A binder for this site on a bacterial DNA polymerase beta domain protein region faced a problem of mixed chemistry. Exposed aromatic and aliphatic side chains, which favor burial away from water, lay beside carboxylates, which need solvent or a polar partner. The starting binder was a nanobody, numbered here sequentially along its chain. Structures and effects on binding were all computed, with nothing measured at the bench.

Target sequence: MLTQEQILSLLRRNKAYLCHEYGVKTIGIFGSYAKGCATEESDVDVLVEFERPIGFRFVEFAEYLEKLLGRHVDVLTPAGVQGIRMAAVAMDIAGSVVCV

Starting nanobody: QVQLQESGGGLVQSGGSLRLSCAASRNISDFNVMGWYRQAPGNQRELVASISNDGSTEYVDSVKGRFTISRDIAENTVYLQMNSLNPEDTAVYYCKGAIFSRRRTGNYWGKGTQVTVSS

Computed backbone of the complex, before any changes:
Amino acid sequence: MLTQEQILSLLRRNKAYLCHEYGVKTIGIFGSYAKGCATEESDVDVLVEFERPIGFRFVEFAEYLEKLLGRHVDVLTPAGVQGIRMAAVAMDIAGSVVCV
Amino acid sequence: QVQLQESGGGLVQSGGSLRLSCAASRNISDFNVMGWYRQAPGNQRELVASISNDGSTEYVDSVKGRFTISRDIAENTVYLQMNSLNPEDTAVYYCKGAIFSRRRTGNYWGKGTQVTVSS
């Protein structure tokens, strides 16, 4: 099973590429991997901020992350967090983010 | 099954306006991004505009200031308001939606609607 440290290391090592190719400004993880309670079935929850909208390249970006991490990912943006109806969920995400 | 249905195309004189609609068979909040492409005869299909589920929008330079993409989540519909049309905007316009999730990942296209701008 991939550890939090291994995930952060993979993202850190690839951050320059993500910035150049997809315009990533900030990237981090949240959820079970950030909290240390992930299982083999857990998705890697990724919070990403882009310098500018990437439009349909979003699916390409998310698939790149899945290939990089070898696990399913769930990708969220800060604007997406602001749209979450359940305030407790949005606050939990904000409080658990581990940035690279 | 994901289906996208375009409407609102037609013939319009240069300088005129049209509003395209793309009705989805499922909640449009399920799409990570939706938008419009167009294809003129002899050309490749090109992006016109997109709107992401976080509300951010993107436009090709040739339509900025003239076209506006929007959505109505309650009606499960994405719109393209096209103003100040010129003959170079003549094309088949396709709605596109993309989903990325554990259970479904894919690109979905409508059948297209013809927009013809006469001089």

In the starting model, the binder's Val33, Tyr37, Leu47, Ser50, Lys96 and Ala98 gathered around target Phe56. From CDR3, Phe100 lay against a target helix and Arg102 reached an acidic loop. Each mutant carried paired replacements and was compared with the running best, initially this starting design.

The first mutant combined p.Asn32Gly and p.Asp54Met. In CDR1, Asn32 had rested on target Phe58, while Asp54 in CDR2 had hydrogen-bonded to target Thr77 and touched Ala79. The pair was predicted to impair binding severely, and no reliable pose emerged. Glycine offers no side chain for packing and methionine is a poor hydrogen-bond partner, so either may have cost an anchor.

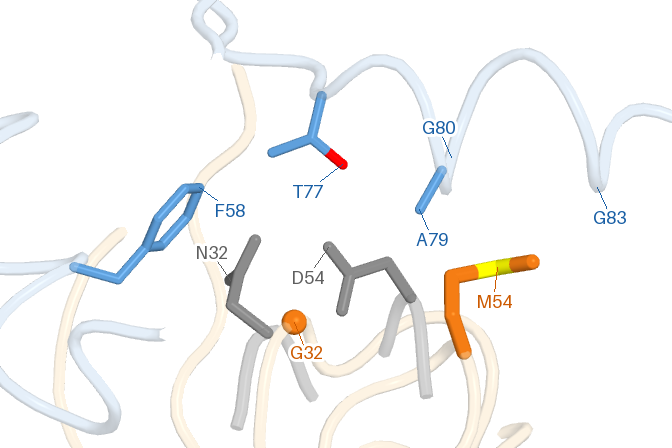
The replacements p.Asp54Met and p.Asn32Gly near target Phe58, Thr77 and Ala79, with old side chains in gray, new ones in orange and target residues in blue. Each close-up shows one of several predicted models, with close polar atoms joined by dashes; some don't hold up in repeat predictions, and the text doesn't count them.

Next, p.Asn32Ile changed the same Phe58 contact, and p.Phe100Trp changed the ring that lay on target Val59, Ala62, Glu63, Glu66 and Val73. This mutant underperformed in silico. Ile32 still met Phe58, and Trp100 reached it too while hydrogen-bonding to the target's Val73 backbone. However, binder Asp54 lost its bond to Thr77 and Arg102 left His72, suggesting that the new packing displaced useful contacts elsewhere.

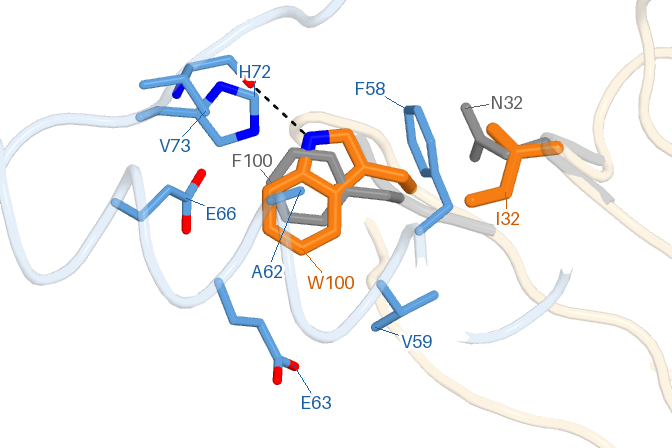
The replacements p.Phe100Trp and p.Asn32Ile with target Phe58, Val59, Ala62, Glu63, Glu66 and Val73.

Another mutant joined p.Gly35Leu, at a CDR1 glycine that grazed target Phe56, with p.Phe100His at the helix contact. It was predicted to bind far worse, and the model could not place it with confidence. Leucine may have crowded Phe56, while the smaller, more polar histidine may have covered the helix less well.

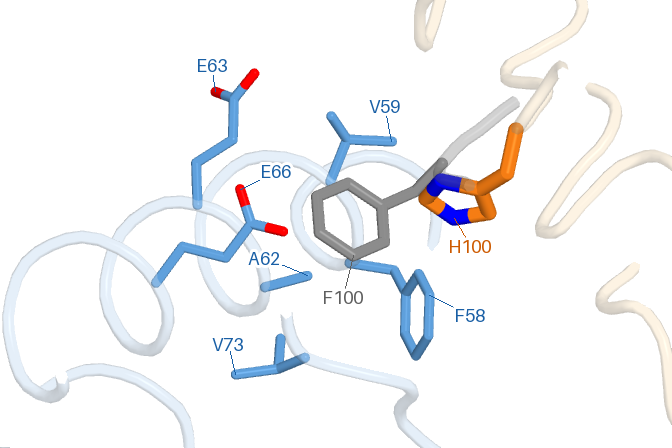
The replacement p.Phe100His, laid onto the earlier design's pose, with target Val59, Ala62, Glu63, Glu66 and Val73.

The p.Gly35Leu replacement was also paired with p.Val33Ile, where valine had packed against target Gly55 and Phe56. The combination was predicted to be strongly deleterious and gave no dependable structure. Both changes added bulk beside Phe56. Their shared leucine made position 35 a suspect in this mutant and the previous one, although it was never tested alone.

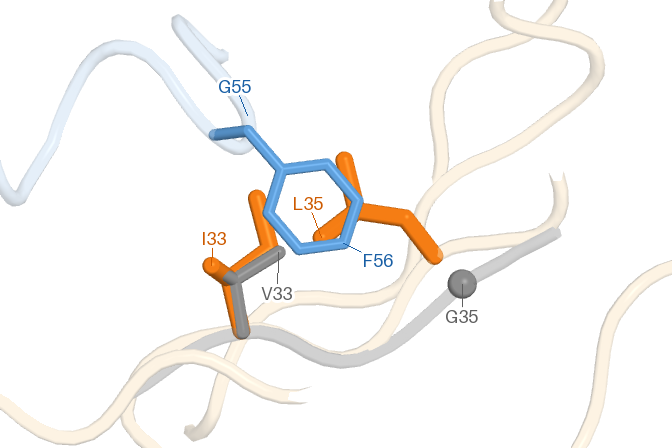
The replacements p.Val33Ile and p.Gly35Leu, laid onto the earlier design's pose, beside target Gly55 and Phe56.

With p.Val33Asn and p.Gly97Glu, polar groups replaced that same valine and a CDR3 glycine that only brushed target Phe56. This was predicted to destabilize the complex greatly. No trustworthy pose was available to inspect, but burying an amide or a carboxylate against a phenyl ring would sacrifice hydration for little return.

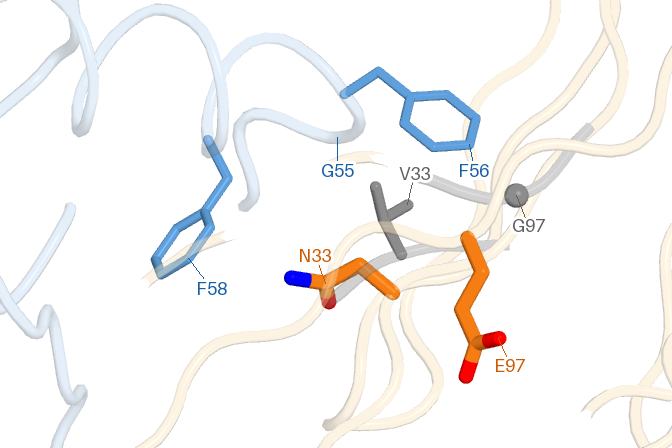
The replacements p.Val33Asn and p.Gly97Glu near target Gly55, Phe56 and Phe58.

The next mutant carried p.Ser52Leu and p.Ala98Gly. Ser52 in CDR2 had scarcely reached target Gly55, whereas Ala98 had packed on Phe56. The pair was predicted to improve binding, and both replacements entered the running best. Leu52 lay against target Ile54, Gly55 and Phe58, while Gly98 only skimmed Phe56 and Val59. Binder Thr105 gained contact with Glu63, and Ser56 lost its contact with Pro53. Leucine plausibly covered an underused nonpolar surface, though extra room or flexibility from glycine could also have contributed.

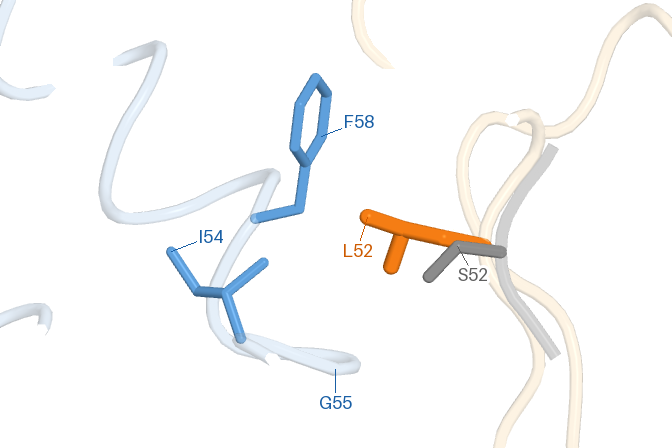
The replacement p.Ser52Leu with target Ile54, Gly55 and Phe58.

On this background came p.Thr57Ile, at a CDR2 residue just touching target Pro53, and p.Asn107Leu, at a CDR3 residue with no consistent target contact. The mutant outperformed the running best in silico and took its place, carrying both changes forward. Ile57 remained marginal, but Leu107 now packed against target Val59. That aliphatic pairing was the likelier explanation, although the two effects were not separated.

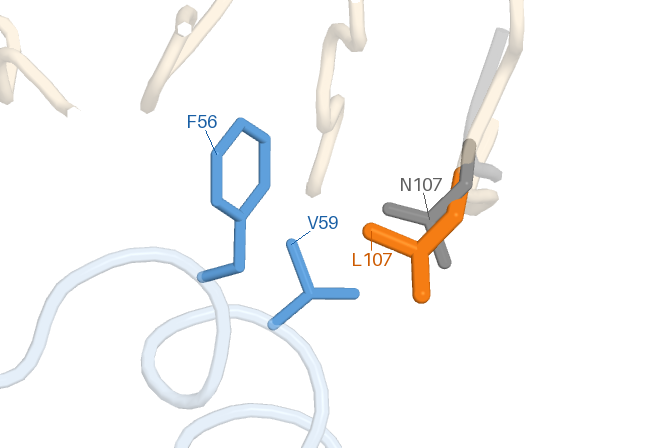
The replacement p.Asn107Leu near target Phe56 and Val59.

Two CDR2 replacements followed, p.Ser50Asn and p.Glu58Leu. The serine had bordered target Phe56, and the glutamate had lightly touched Pro53 and Gly55. Together the changes were predicted to impair binding. Asn50 kept the Phe56 contact and Leu58 merely grazed Pro53, while binder Val33 lost its packing on Gly55. A larger residue at position 50 may have disturbed the fit around the ring.

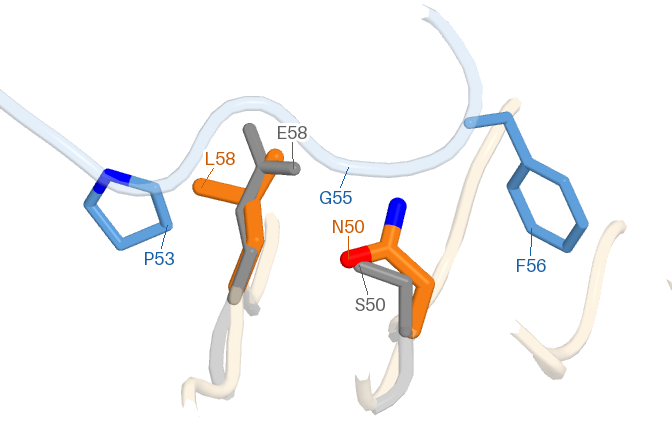
The replacements p.Ser50Asn and p.Glu58Leu with target Pro53, Gly55 and Phe56.

In CDR3, p.Thr105Phe and p.Leu107Pro altered the residues resting on target Glu63 and Val59, respectively. A much less stable complex was predicted, with no well-defined pose. Proline restricts the backbone and lacks leucine's reach, and a phenyl ring beside Glu63 may have been both bulky and chemically mismatched.

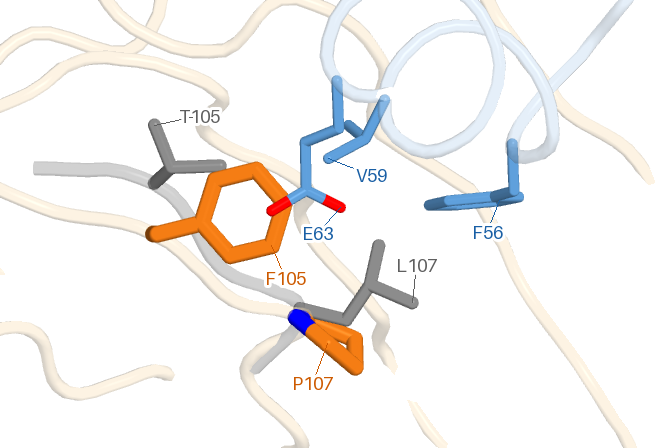
The replacements p.Thr105Phe and p.Leu107Pro, laid onto the earlier design's pose, near target Phe56, Val59 and Glu63.

The pair p.Asn32Leu and p.Asp54Phe placed hydrophobic groups where the binder had touched target Phe58 and had met Thr77 and Ala79. This mutant was predicted to bind much worse. Leu32 reached Phe58 and Val59, and Leu52 regained a Phe58 contact that had lapsed in the running best. However, Phe54 lay on target Gly80 without the Thr77 hydrogen bond, and Val33 left Gly55. As with methionine at position 54, losing the polar anchor was a plausible cause.

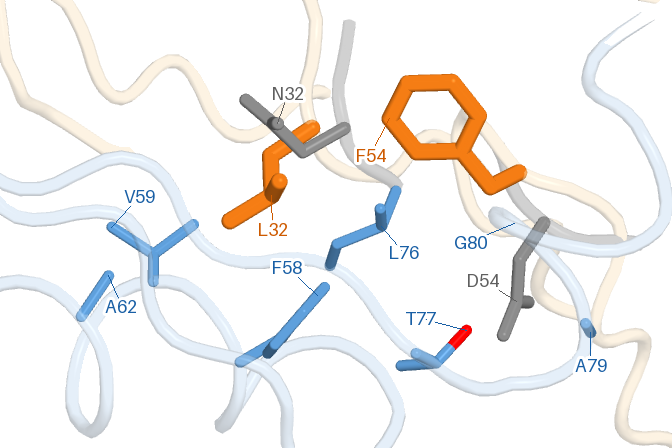
The replacements p.Asp54Phe and p.Asn32Leu with target Phe58, Val59, Thr77, Ala79 and Gly80.

Ser50, beside target Phe56, and Glu58, at the fringe of Pro53 and Gly55, were revisited with p.Ser50Pro and p.Glu58Trp. These replacements were predicted to be deleterious. Pro50 packed against Gly55 and Phe56, and Trp58 against Pro53, yet binder Val33 again parted from Gly55. The added contacts may have come at the expense of the existing fit, and proline could also have strained the binder's strand.

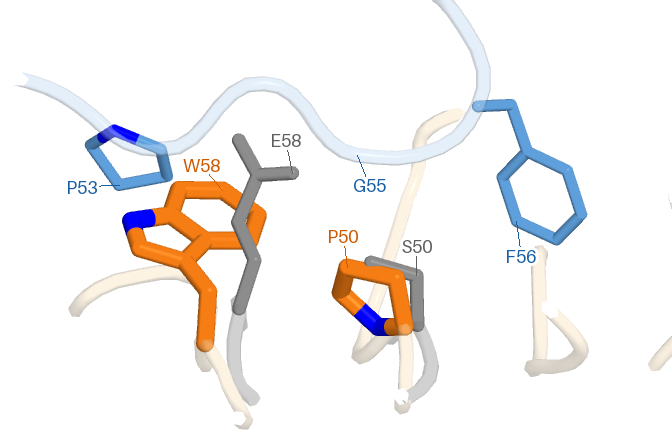
The replacements p.Ser50Pro and p.Glu58Trp beside target Pro53, Gly55 and Phe56.

The mutant with p.Leu52Thr and p.Leu107Trp changed the leucines that lay on target Gly55 and Val59, respectively. It underperformed by a wide margin in silico. Thr52 hardly reached Gly55, much like the original serine, while Trp107 contacted both Phe56 and Val59. Lost coverage at position 52 was a reasonable explanation, though the indole may also have been too large for its place.

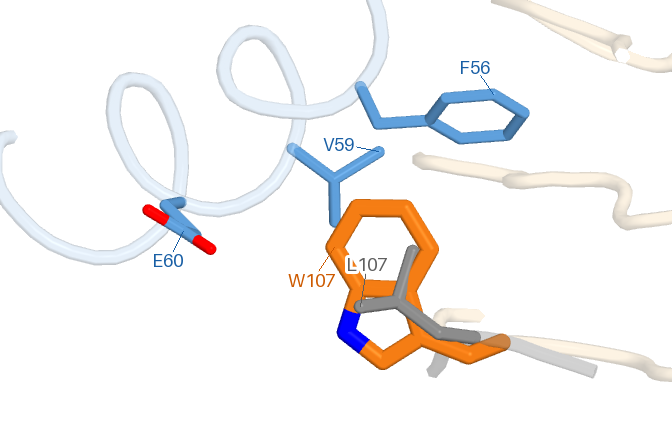
The replacement p.Leu107Trp with target Phe56, Val59 and Glu60.

Next came p.Ser56Asp and p.Arg102Phe. Binder Ser56 no longer had a steady partner, whereas Arg102 formed a salt bridge with target Asp43, hydrogen-bonded to the Glu41 backbone and packed on His72. The pair was predicted to impair binding sharply. Asp56 only brushed target Pro53, and Phe102 retained just the His72 contact. The likely cost was the loss of a guanidinium group that matched the acidic loop in both charge and hydrogen bonding.

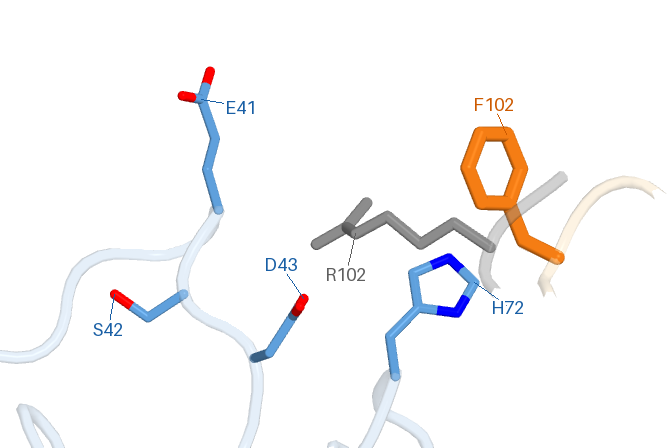
The replacement p.Arg102Phe near target Glu41, Ser42, Asp43 and His72.

The p.Asn32Gly replacement, at the contact with target Phe58, was then combined with p.Phe100Tyr. In the running best, Phe100 lay on target Ala62, Glu63, Glu66 and Val73. The mutant was predicted to destabilize the complex markedly. Tyr100 kept that packing and added hydrogen bonds to Glu66, His72 and the Val73 backbone, and binder Asp54 gained contacts with Leu76 and the Thr77 backbone. Yet Gly32 barely met Phe58, Ser50 left Phe56, and both Val33 and Leu52 left Gly55, the leucine shifting onto Phe58. The new bonds apparently failed to offset a loosened hydrophobic center, for which either replacement could have been responsible.

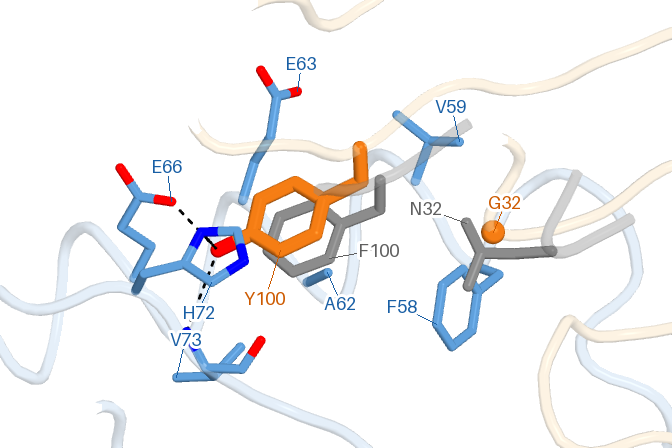
The replacements p.Phe100Tyr and p.Asn32Gly with target Phe58, Ala62, Glu63, Glu66, His72 and Val73.

In another CDR3 mutant, p.Lys96Phe replaced a lysine packed against target Phe56, and p.Gly98Val replaced the glycine skimming Phe56 and Val59. Far worse binding was predicted, and the pose was uncertain. Lysine can lay its flexible methylene chain along a ring while keeping its charge solvated. A rigid phenyl group or a branched valine may not have fitted the same space.

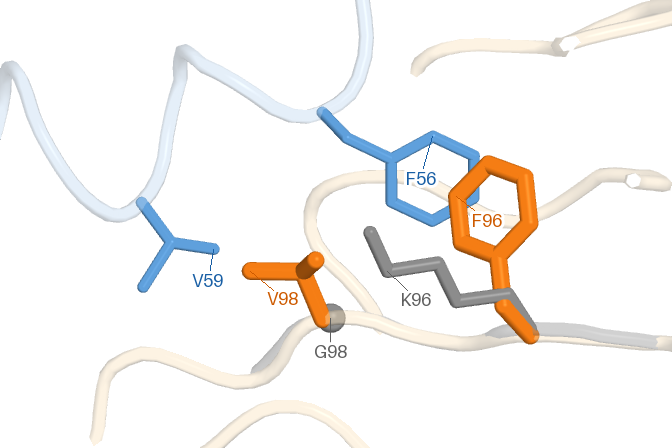
The replacements p.Gly98Val and p.Lys96Phe, laid onto the earlier design's pose, near target Phe56 and Val59.

The pair p.Ser50Met and p.Lys96Leu changed two residues that both packed on target Phe56. It was predicted to be highly deleterious and yielded no credible pose. Greater hydrophobicity was evidently not sufficient here, perhaps because methionine overfilled the serine's space or leucine could not follow the lysine's path.

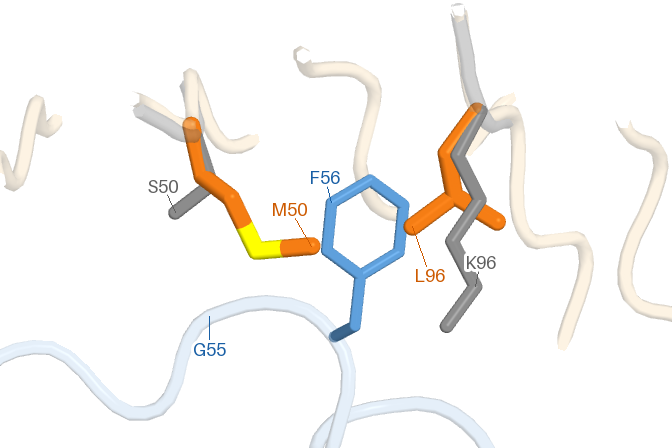
The replacements p.Ser50Met and p.Lys96Leu, laid onto the earlier design's pose, beside target Gly55 and Phe56.

The best design overall therefore carried p.Ser52Leu, p.Thr57Ile, p.Ala98Gly and p.Asn107Leu. It was predicted to bind far better than the starting nanobody, with a confidently modelled interface.

Final nanobody: QVQLQESGGGLVQSGGSLRLSCAASRNISDFNVMGWYRQAPGNQRELVASILNDGSIEYVDSVKGRFTISRDIAENTVYLQMNSLNPEDTAVYYCKGGIFSRRRTGLYWGKGTQVTVSS

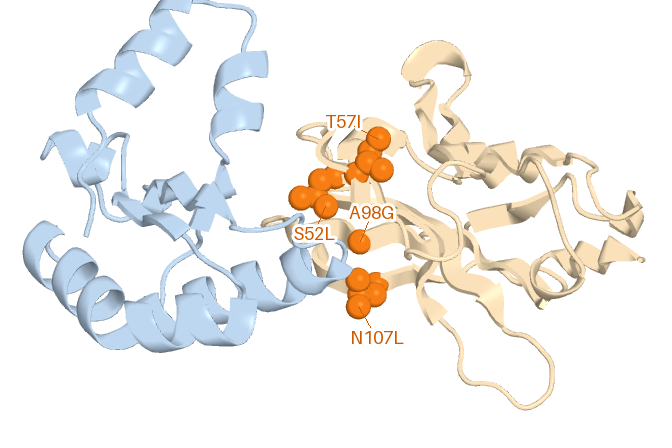
The whole final complex, with the target in pale blue, the binder in pale orange and the side chains that differ from the start as orange spheres.

For this target, the predictions favored a close-fitting pocket around Phe56, lined by the binder's Val33, Tyr37, Leu47, Ser50 and Lys96, with glycines at 35, 97 and 98 leaving room. At its edges they favored leucine at 52 against target Gly55 and leucine at 107 against Val59, with Asn32 on Phe58 and Thr105 on Glu63. Farther out, the preferred side chains were a plain phenyl ring at 100 for the helix, an aspartate at 54 to hydrogen-bond to target Thr77, and an arginine at 102 for Asp43 and the Glu41 backbone. Because replacements came in pairs, these individual preferences remained inferences. Taken together, the predictions argued against adding bulk or new charge around Phe56, trading polar anchors for hydrophobic groups, and gaining peripheral contacts at the expense of the central fit.